User: The target is the putative Se/S carrier protein-like domain-containing protein from Clostridia.

Target sequence: MEKLKGKEIIIVFRSTHDAIKAKNLLGKEGIPFEVIPTPKEISAECGISLKIEEPLKSQALQILKSWKVRYRDDLL

Starting nanobody, numbered sequentially: QLQLVESGGGLVQAGGSMRLSCAASGSISNYYMGWHRQAPGKQRELVAAIVYRVTDYDDSVKGRFTISRDNTKNTVYLQMNSLKVEDTAVYYCARGRGFYSDWDYWGQGTQVTVSS

Structure prediction before any mutation:
């Protein structure tokens, strides 16, 4: 088991448009992510979420915020 | 298939420095890149990792080792300073999807031997 193992975070979006924009922005920046279905326990209008490893959280969110992507901050 | 080739290993005296390189046959820009090492009789351990602008290190090498990369050359580096006999190992470059067990591609390794 590796000492650098990180937790994953899930970014949930306010619309499908926001999710697609986030995917494109993070991809162009070189931030790896996984596209996943929004977990069923989360009440959300967008069924698409992005999963990233916790060490990337602050930088990913800074990019999304600077481009005014609307995500569920209350779930982070 | 992606290939990773390590270079720069060899014999160095304790207290010395050495720089390892890992040349990738394809893009590394959207991936976790890591240096692992395996000493004789021990399990392979992650030493340093980099993804985007984020780096992390094993406690045993913090302040002495620096991982970096050049995405335009598809190359990852490990600068090793203040080397100790305990750093003696085969060093492996890897590409993965996370800091944990998702290391998908591995180089064949380069031997680093630190003598007292």
């Amino acid at each position: 088991m590796e000492k650098l193992k990180g937790k994953e975070i899930i970014i949930v979006f306010r619309s499908t448009h926001d999710a697609i924009k986030a995917k494109n922005l993070l991809g162009k920046e070189g931030i790896p992510f996984e596209v996943i279905p929004t977990p069923k326990e989360i009440s959300a209008e967008c069924g698409i979420s992005l999963k990233i490893e916790e060490p990337l959280k602050s930088q990913a969110l800074q990019i999304l915020k600077s481009w005014k992507v609307r995500y569920r901050d209350d779930l982070l | 298939q992606l290939q990773l080739v390590e270079s720069g290993g060899g014999l160095v005296q304790a207290g010395g420095s050495m720089r390892l390189s890992c040349a990738a046959s394809g893009s590394i820009s959207n991936y976790y890149m890591g240096w692992h090492r395996q000493a004789p009789g021990k399990q392979r351990e992650l030493v340093a990792a980099i993804v985007y602008r984020v780096t992390d290190y094993d406690d045993s090498v913090k302040g002495r080792f620096t991982i970096s990369r050049d995405n335009t050359k598809n190359t990852v580096y490990l600068q090793m300073n203040s080397l100790k006999v305990e750093d003696t190992a085969v060093y492996y470059c890897a590409r993965g999807r996370g800091f944990y067990s998702d290391w998908d591609y591995w180089g064949q390794g380069t031997q680093v031997t630190v003598s007292s």

Reply: All structures and binding outcomes here are computed predictions, not measurements.

User: For the first step, rank the binder mutations Y32N+R53N against the starting design, our reference. Which is predicted to bind more strongly?

Reply: The reference is predicted to bind more strongly. Small amides replace an aromatic ring in CDR1 and a positive charge in CDR2. Neither design is placed reliably on the target, so contacts cannot explain the difference.

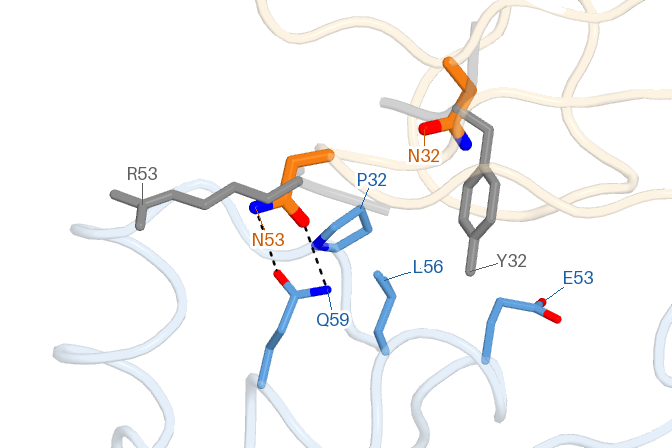
Y32N+R53N with target Pro32, Glu53, Leu56 and Gln59, showing old side chains in gray, new ones in orange and target residues in blue. These views use one predicted model apiece and draw its polar contacts as dashes; only those that persist from model to model count as bonds in the text.

User: Summarise the binding consequence of Y32P+V51G.

Reply: Predicted binding is reduced. Proline restricts the CDR1 backbone, while glycine removes a branched side chain from CDR2. Either might disturb loop shape, but the binding geometry remains uncertain.

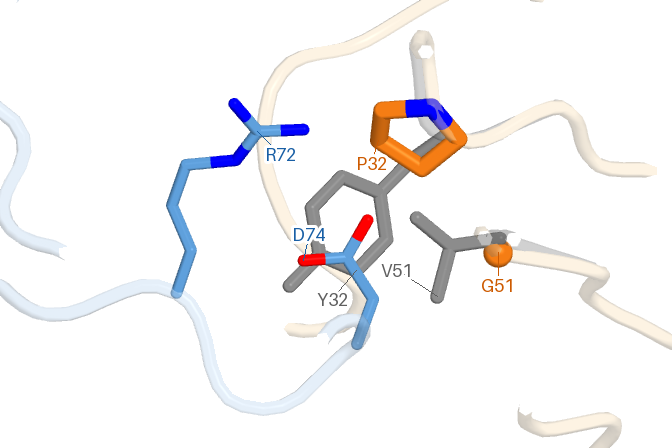
Y32P+V51G with target Arg72 and Asp74, the old binder overlaid on the new pose.

User: Does R53H+V54Y cost us anything in binding?

Reply: Yes, some predicted binding is lost. CDR2 trades arginine and a small hydrophobic residue for two neighbouring rings, and the binder still has no dependable position on the target.

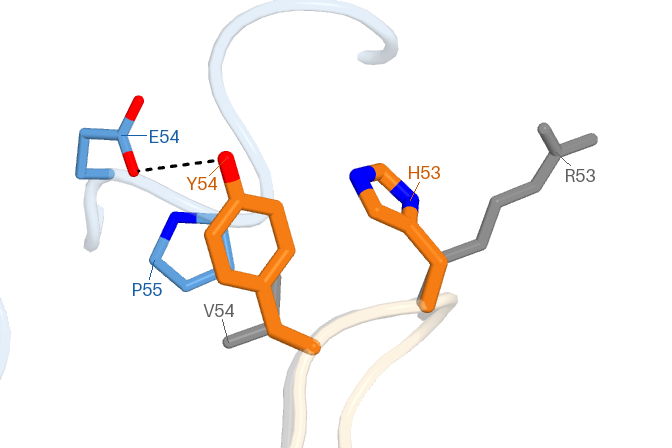
R53H+V54Y with target Glu54 and Pro55, the old binder overlaid on the new pose.

User: Does Y31R+F99Y reduce how well the binder holds on?

Reply: Yes, the modelled hold is reduced. CDR1 exchanges a ring for a positive charge, and a CDR3 ring gains a hydroxyl. Without a trustworthy pose, the cause stays open.

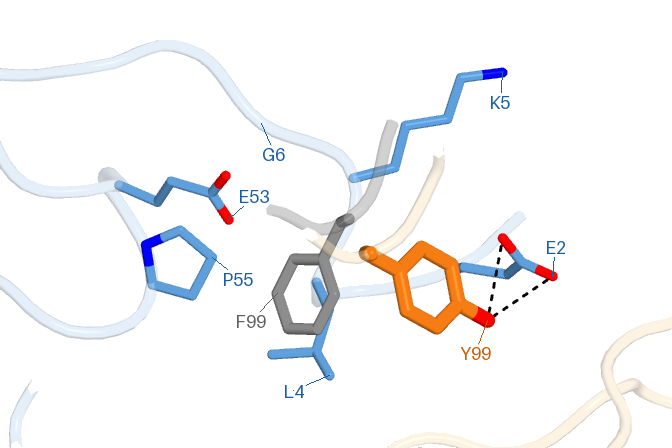
F99Y with target Glu2, Leu4, Lys5, Gly6, Glu53 and Pro55.

User: Rank Y52L+R53E+V54Y against the reference.

Reply: The reference is expected to bind more strongly. This step shifts an aromatic ring along CDR2 and reverses the charge at position 53. No reliable interface emerges, and the three effects cannot be separated.

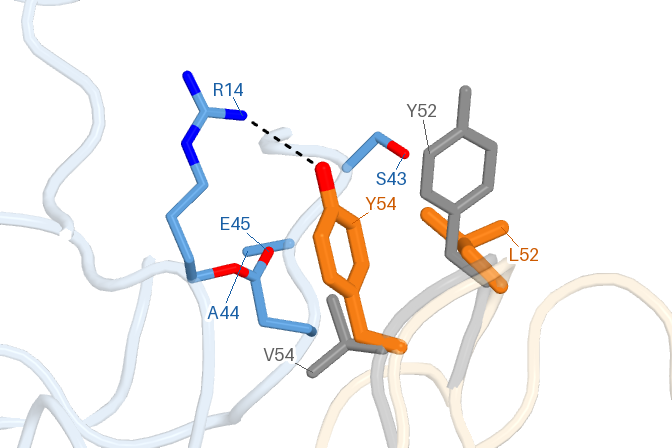
Y52L+V54Y with target Arg14, Ser43, Ala44 and Glu45, the old binder overlaid on the new pose.

User: What is the consequence of N30S+V51L?

Reply: Computed binding is reduced. A polar CDR1 side chain shortens and a hydrophobic CDR2 side chain lengthens, but the placement is too doubtful to say what either touches.

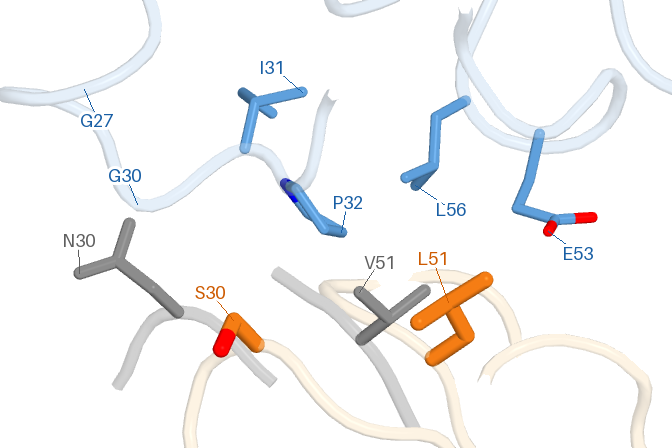
N30S+V51L with target Gly27, Gly30, Ile31, Pro32, Glu53 and Leu56.

User: Does R53T+W103H cost any binding?

Reply: Yes, binding is predicted to fall. CDR2 loses a charge and CDR3 gets a smaller, more polar ring, with the pose still unresolved. Every variant replacing binder Arg53 so far fares worse, though always alongside other mutations.

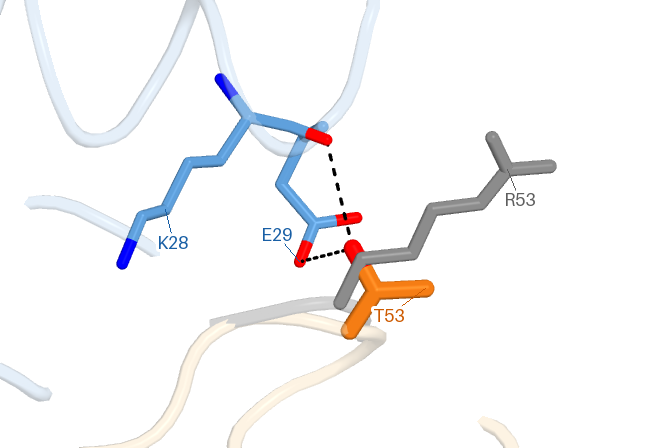
R53T with target Lys28 and Glu29, the old binder overlaid on the new pose.

User: Does D56L loosen the hold?

Reply: No, the predicted hold is about the same. Swapping this CDR2 carboxylate for a hydrophobic group does not settle the pose, and the mutation is not kept.

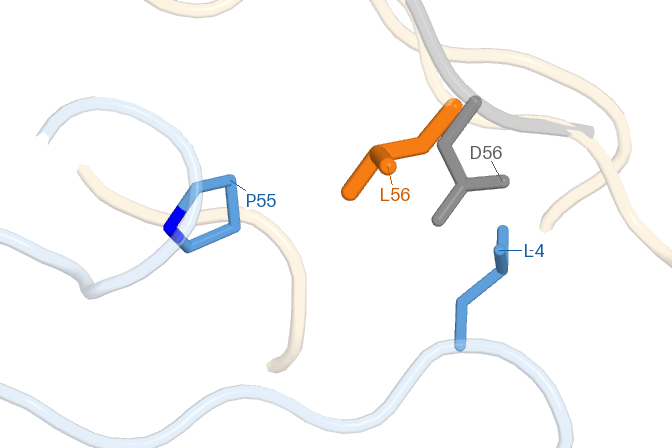
D56L with target Leu4 and Pro55.

User: How does V54E+D102G rank against the reference?

Reply: The reference, still the starting design, has stronger predicted binding. CDR2 gains a negative charge and CDR3 loses one. Neither design offers contacts firm enough to interpret.

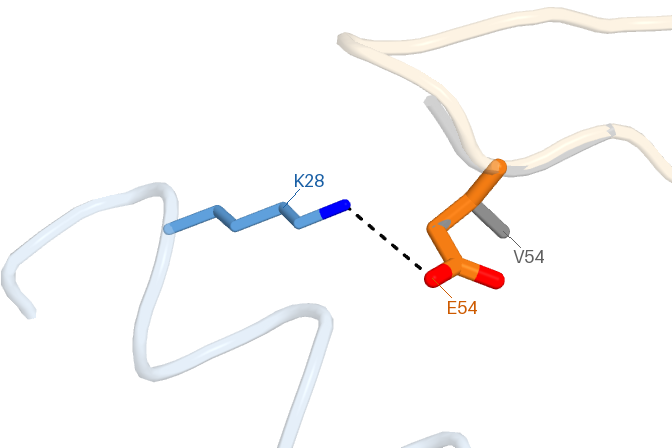
V54E with target Lys28, the old binder overlaid on the new pose.

User: Summarise the effect of V54L.

Reply: Predicted binding is greatly enhanced, and this variant becomes the reference. With Val54 the binder has no reliable placement, whereas Leu54 in CDR2 rests against target Leu4 and Pro55. Leucine is one carbon larger and branches farther from the backbone, so it probably reaches this nonpolar patch better. As the only mutation in this step, it earns the credit.

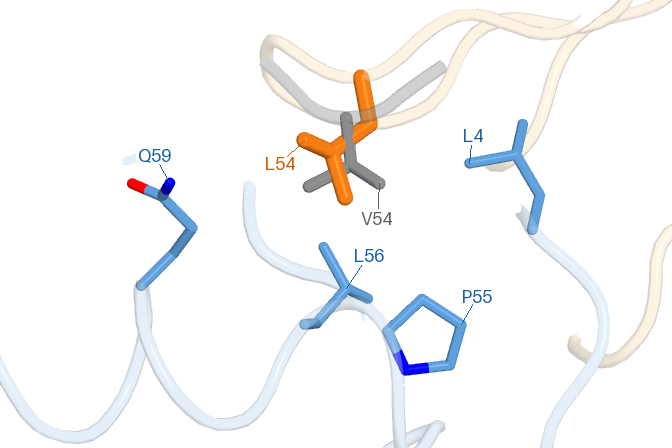
V54L with target Leu4, Pro55, Leu56 and Gln59.

User: Does adding I50L cost anything?

Reply: Yes, modelled binding drops, so Ile50 stays. This CDR2 isoleucine grazes target Leu4, while leucine makes no lasting contact. Binder Tyr52 gains a hydrogen bond to target Glu29, which evidently does not compensate. The lost contact is slight, so isoleucine's branching close to the backbone may also matter for supporting the loop.

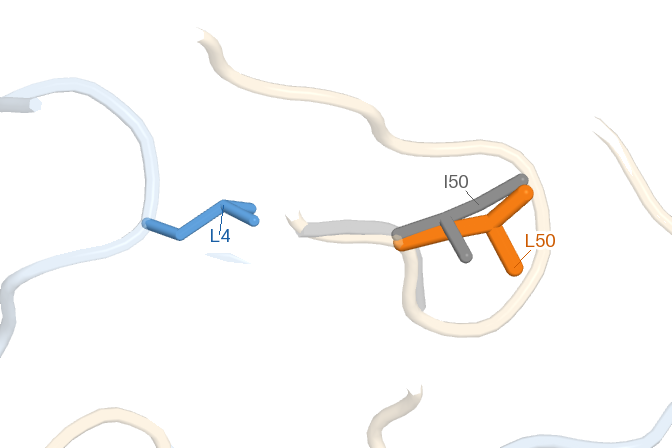
I50L with target Leu4.

User: Does G96A+G98S reduce the hold on the target?

Reply: No, the predicted hold becomes firmer, and both CDR3 mutations join the reference. Locally, little changes: position 96 still has no consistent target contact, and position 98 still only brushes target Glu53.

Elsewhere, binder Tyr52 gains a hydrogen bond to target Glu29 and packing against target Leu56, and binder Arg97 gains a hydrogen bond to the backbone of target Phe33. In exchange, binder Val51 and Phe99 lose their packing against target Leu4 and Glu53, respectively, and binder Tyr100 loses its hydrogen bond to the backbone of target Met1. Replacing two flexible glycines may steady the loop, but neither mutation can be credited alone.

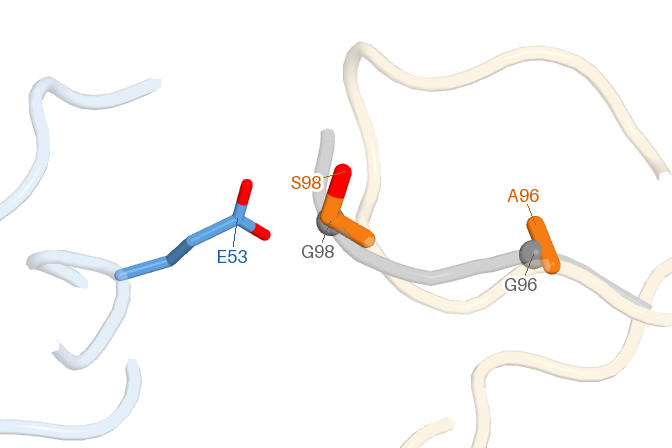
G96A+G98S with target Glu53.

User: Rank Y52G+F99K against this reference.

Reply: The reference is predicted to bind far more strongly and is retained. Binder Tyr52 lies against target Glu29, Ile31, Leu56 and Gln59 and hydrogen-bonds to that glutamate, whereas glycine merely skims target Gly30, Ile31 and Gln59. Binder Phe99 sits against target Met1, Leu4 and Lys5, with its backbone bonded to target Glu53, whereas lysine only grazes that glutamate.

Binder Arg97 also loses its bond to target Phe33. New packing and a backbone hydrogen bond from binder Arg53 to target Gln59 do not make up the difference. Losing aromatic packing on both loops is the likely cause, although each ring's share is unknown.

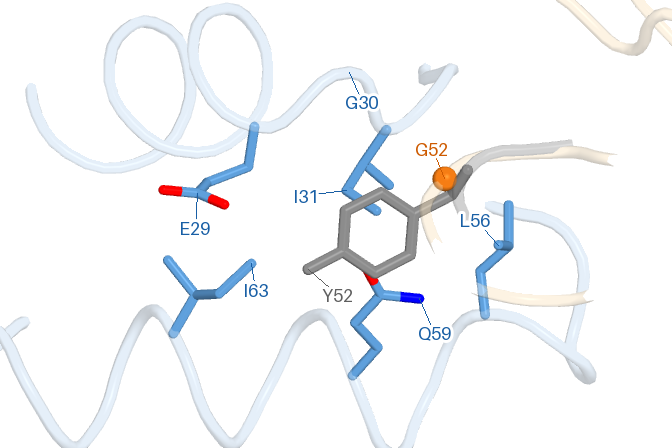
Y52G with target Glu29, Gly30, Ile31, Leu56, Gln59 and Ile63.

User: Summarise the binding consequence of S29I+Y100G+D102G.

Reply: Computed binding is enhanced, making this the new reference. In CDR1, Ile29 presses against target Gly30, which serine hardly reaches. In CDR3, Tyr100 gives up packing against target Lys5 and Gly6 and a hydrogen bond to the latter's backbone, while the backbone of the new Gly100 bonds to target Glu53. Binder position 102 has no stable contact either way.

Binder Ser98 now also nestles against target Glu53, although hydrogen bonds disappear between binder Asn30 and the target Ile31 backbone, and between binder Tyr52 and target Glu29. The glycines may let CDR3 fit around target Glu53 while isoleucine adds contact area, but the contributions are not isolated.

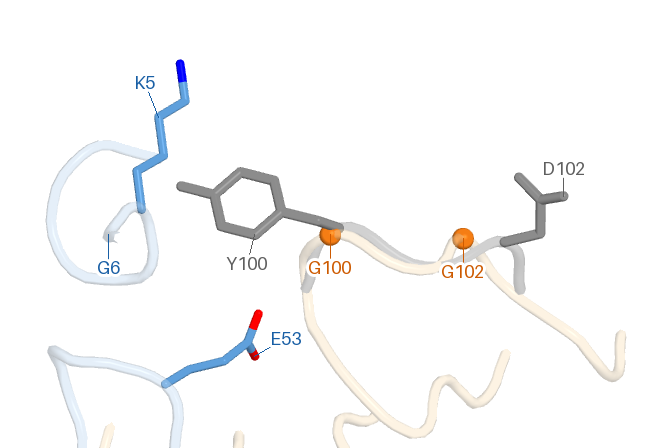
Y100G+D102G with target Lys5, Gly6 and Glu53.

User: Does L54V+R97D+S98G cost us binding?

Reply: Yes, the predicted loss is large, and the reference stands. Beforehand, binder Leu54 meets target Leu4, Pro55 and Leu56, binder Arg97 lightly touches target Pro32 and Phe33, and binder Ser98 leans on target Glu53. Afterwards, the binder cannot be placed with confidence. This fits the earlier benefit of leucine over valine, but the charge reversal and added flexibility in CDR3 may contribute.

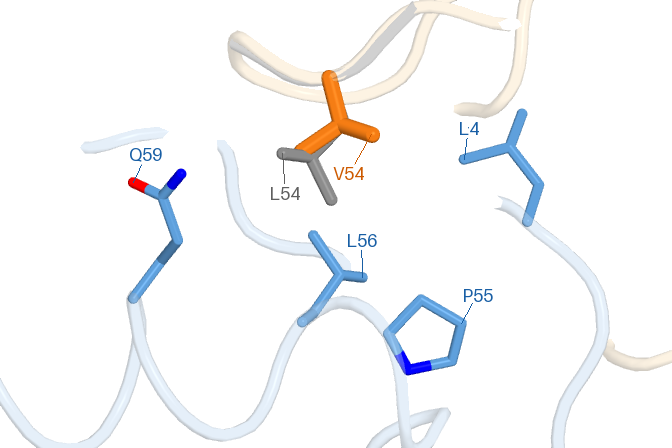
L54V with target Leu4, Pro55, Leu56 and Gln59, the variant overlaid on the earlier design's pose.

User: Does L54V+S98T weaken the hold?

Reply: Yes, the modelled hold is greatly reduced, so neither mutation is kept. Binder Val54 retains target Pro55 but loses target Leu4 and Leu56. Binder Thr98 keeps target Glu53 and adds target Pro32.

CDR1 contacts also shift. Binder Ile29 no longer rests on target Gly30, and binder Asn30 trades its packing and hydrogen bond at target Gly27 for a bond to the target Glu29 backbone. Binder Tyr32 and Arg97 gain packing against target Leu56 and Pro32, respectively, without rescuing the variant. Valine's shorter reach is a plausible cause, though threonine may share the blame.

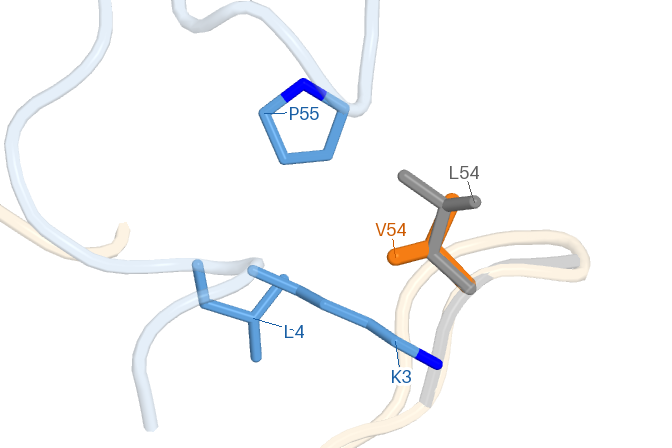
L54V with target Lys3, Leu4 and Pro55, the old binder overlaid on the new pose.

User: Which design is best overall?

Reply: The one carrying S29I+V54L+G96A+G98S+Y100G+D102G. It is predicted to bind far better than the start, with a confidently modelled interface.

Final sequence: QLQLVESGGGLVQAGGSMRLSCAASGSIINYYMGWHRQAPGKQRELVAAIVYRLTDYDDSVKGRFTISRDNTKNTVYLQMNSLKVEDTAVYYCARARSFGSGWDYWGQGTQVTVSS

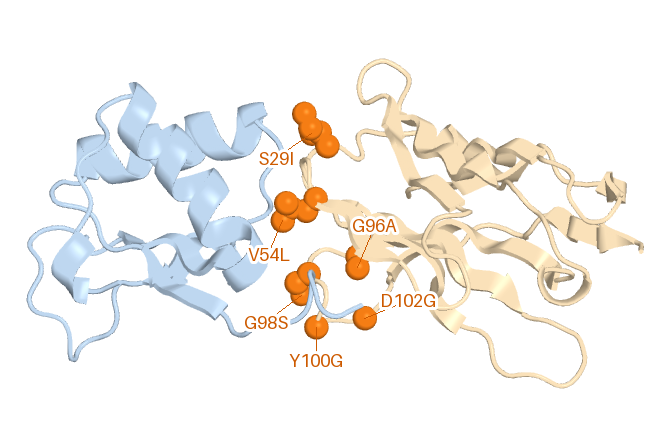
The whole final complex, with the target pale blue, the binder pale orange and side chains that differ from the start as orange spheres.

User: What does this target want from a binder?

Reply: The predictions most clearly favor leucine at binder position 54, reaching the nonpolar patch of target Leu4, Pro55 and Leu56. They also favor keeping two binder rings, whose large loss is seen as a pair: Tyr52 against target Glu29, Ile31 and Gln59, and Phe99 against target Met1, Leu4 and Lys5.

Around target Glu53, they favor small residues and hydrogen-bond donors. Binder Ser98 lies against it, while binder Tyr32 and the backbones of Phe99 and Gly100 bond to it. Binder Ile29 and Asn30 cover target Gly30, with the asparagine also bonding to the target Gly27 backbone. Support for binder Ile29, Ala96, Ser98, Gly100 and Gly102 comes only from combined mutations.

Hydrophobic binder Val51 meets target Pro32 and Leu56, and framework Leu46 meets target Met1. Binder Asp56 bonds to the backbone of target Glu2 and Lys3, though its importance is uncertain, since replacing it in the starting design changes little.

The predictions argue against valine at binder position 54, leucine at 50, and removing the rings at 52 and 99 together. They also caution against chasing a single hydrogen bond: the one from binder Tyr52 to target Glu29 appears in both a worse and a better variant, and the best design lacks it.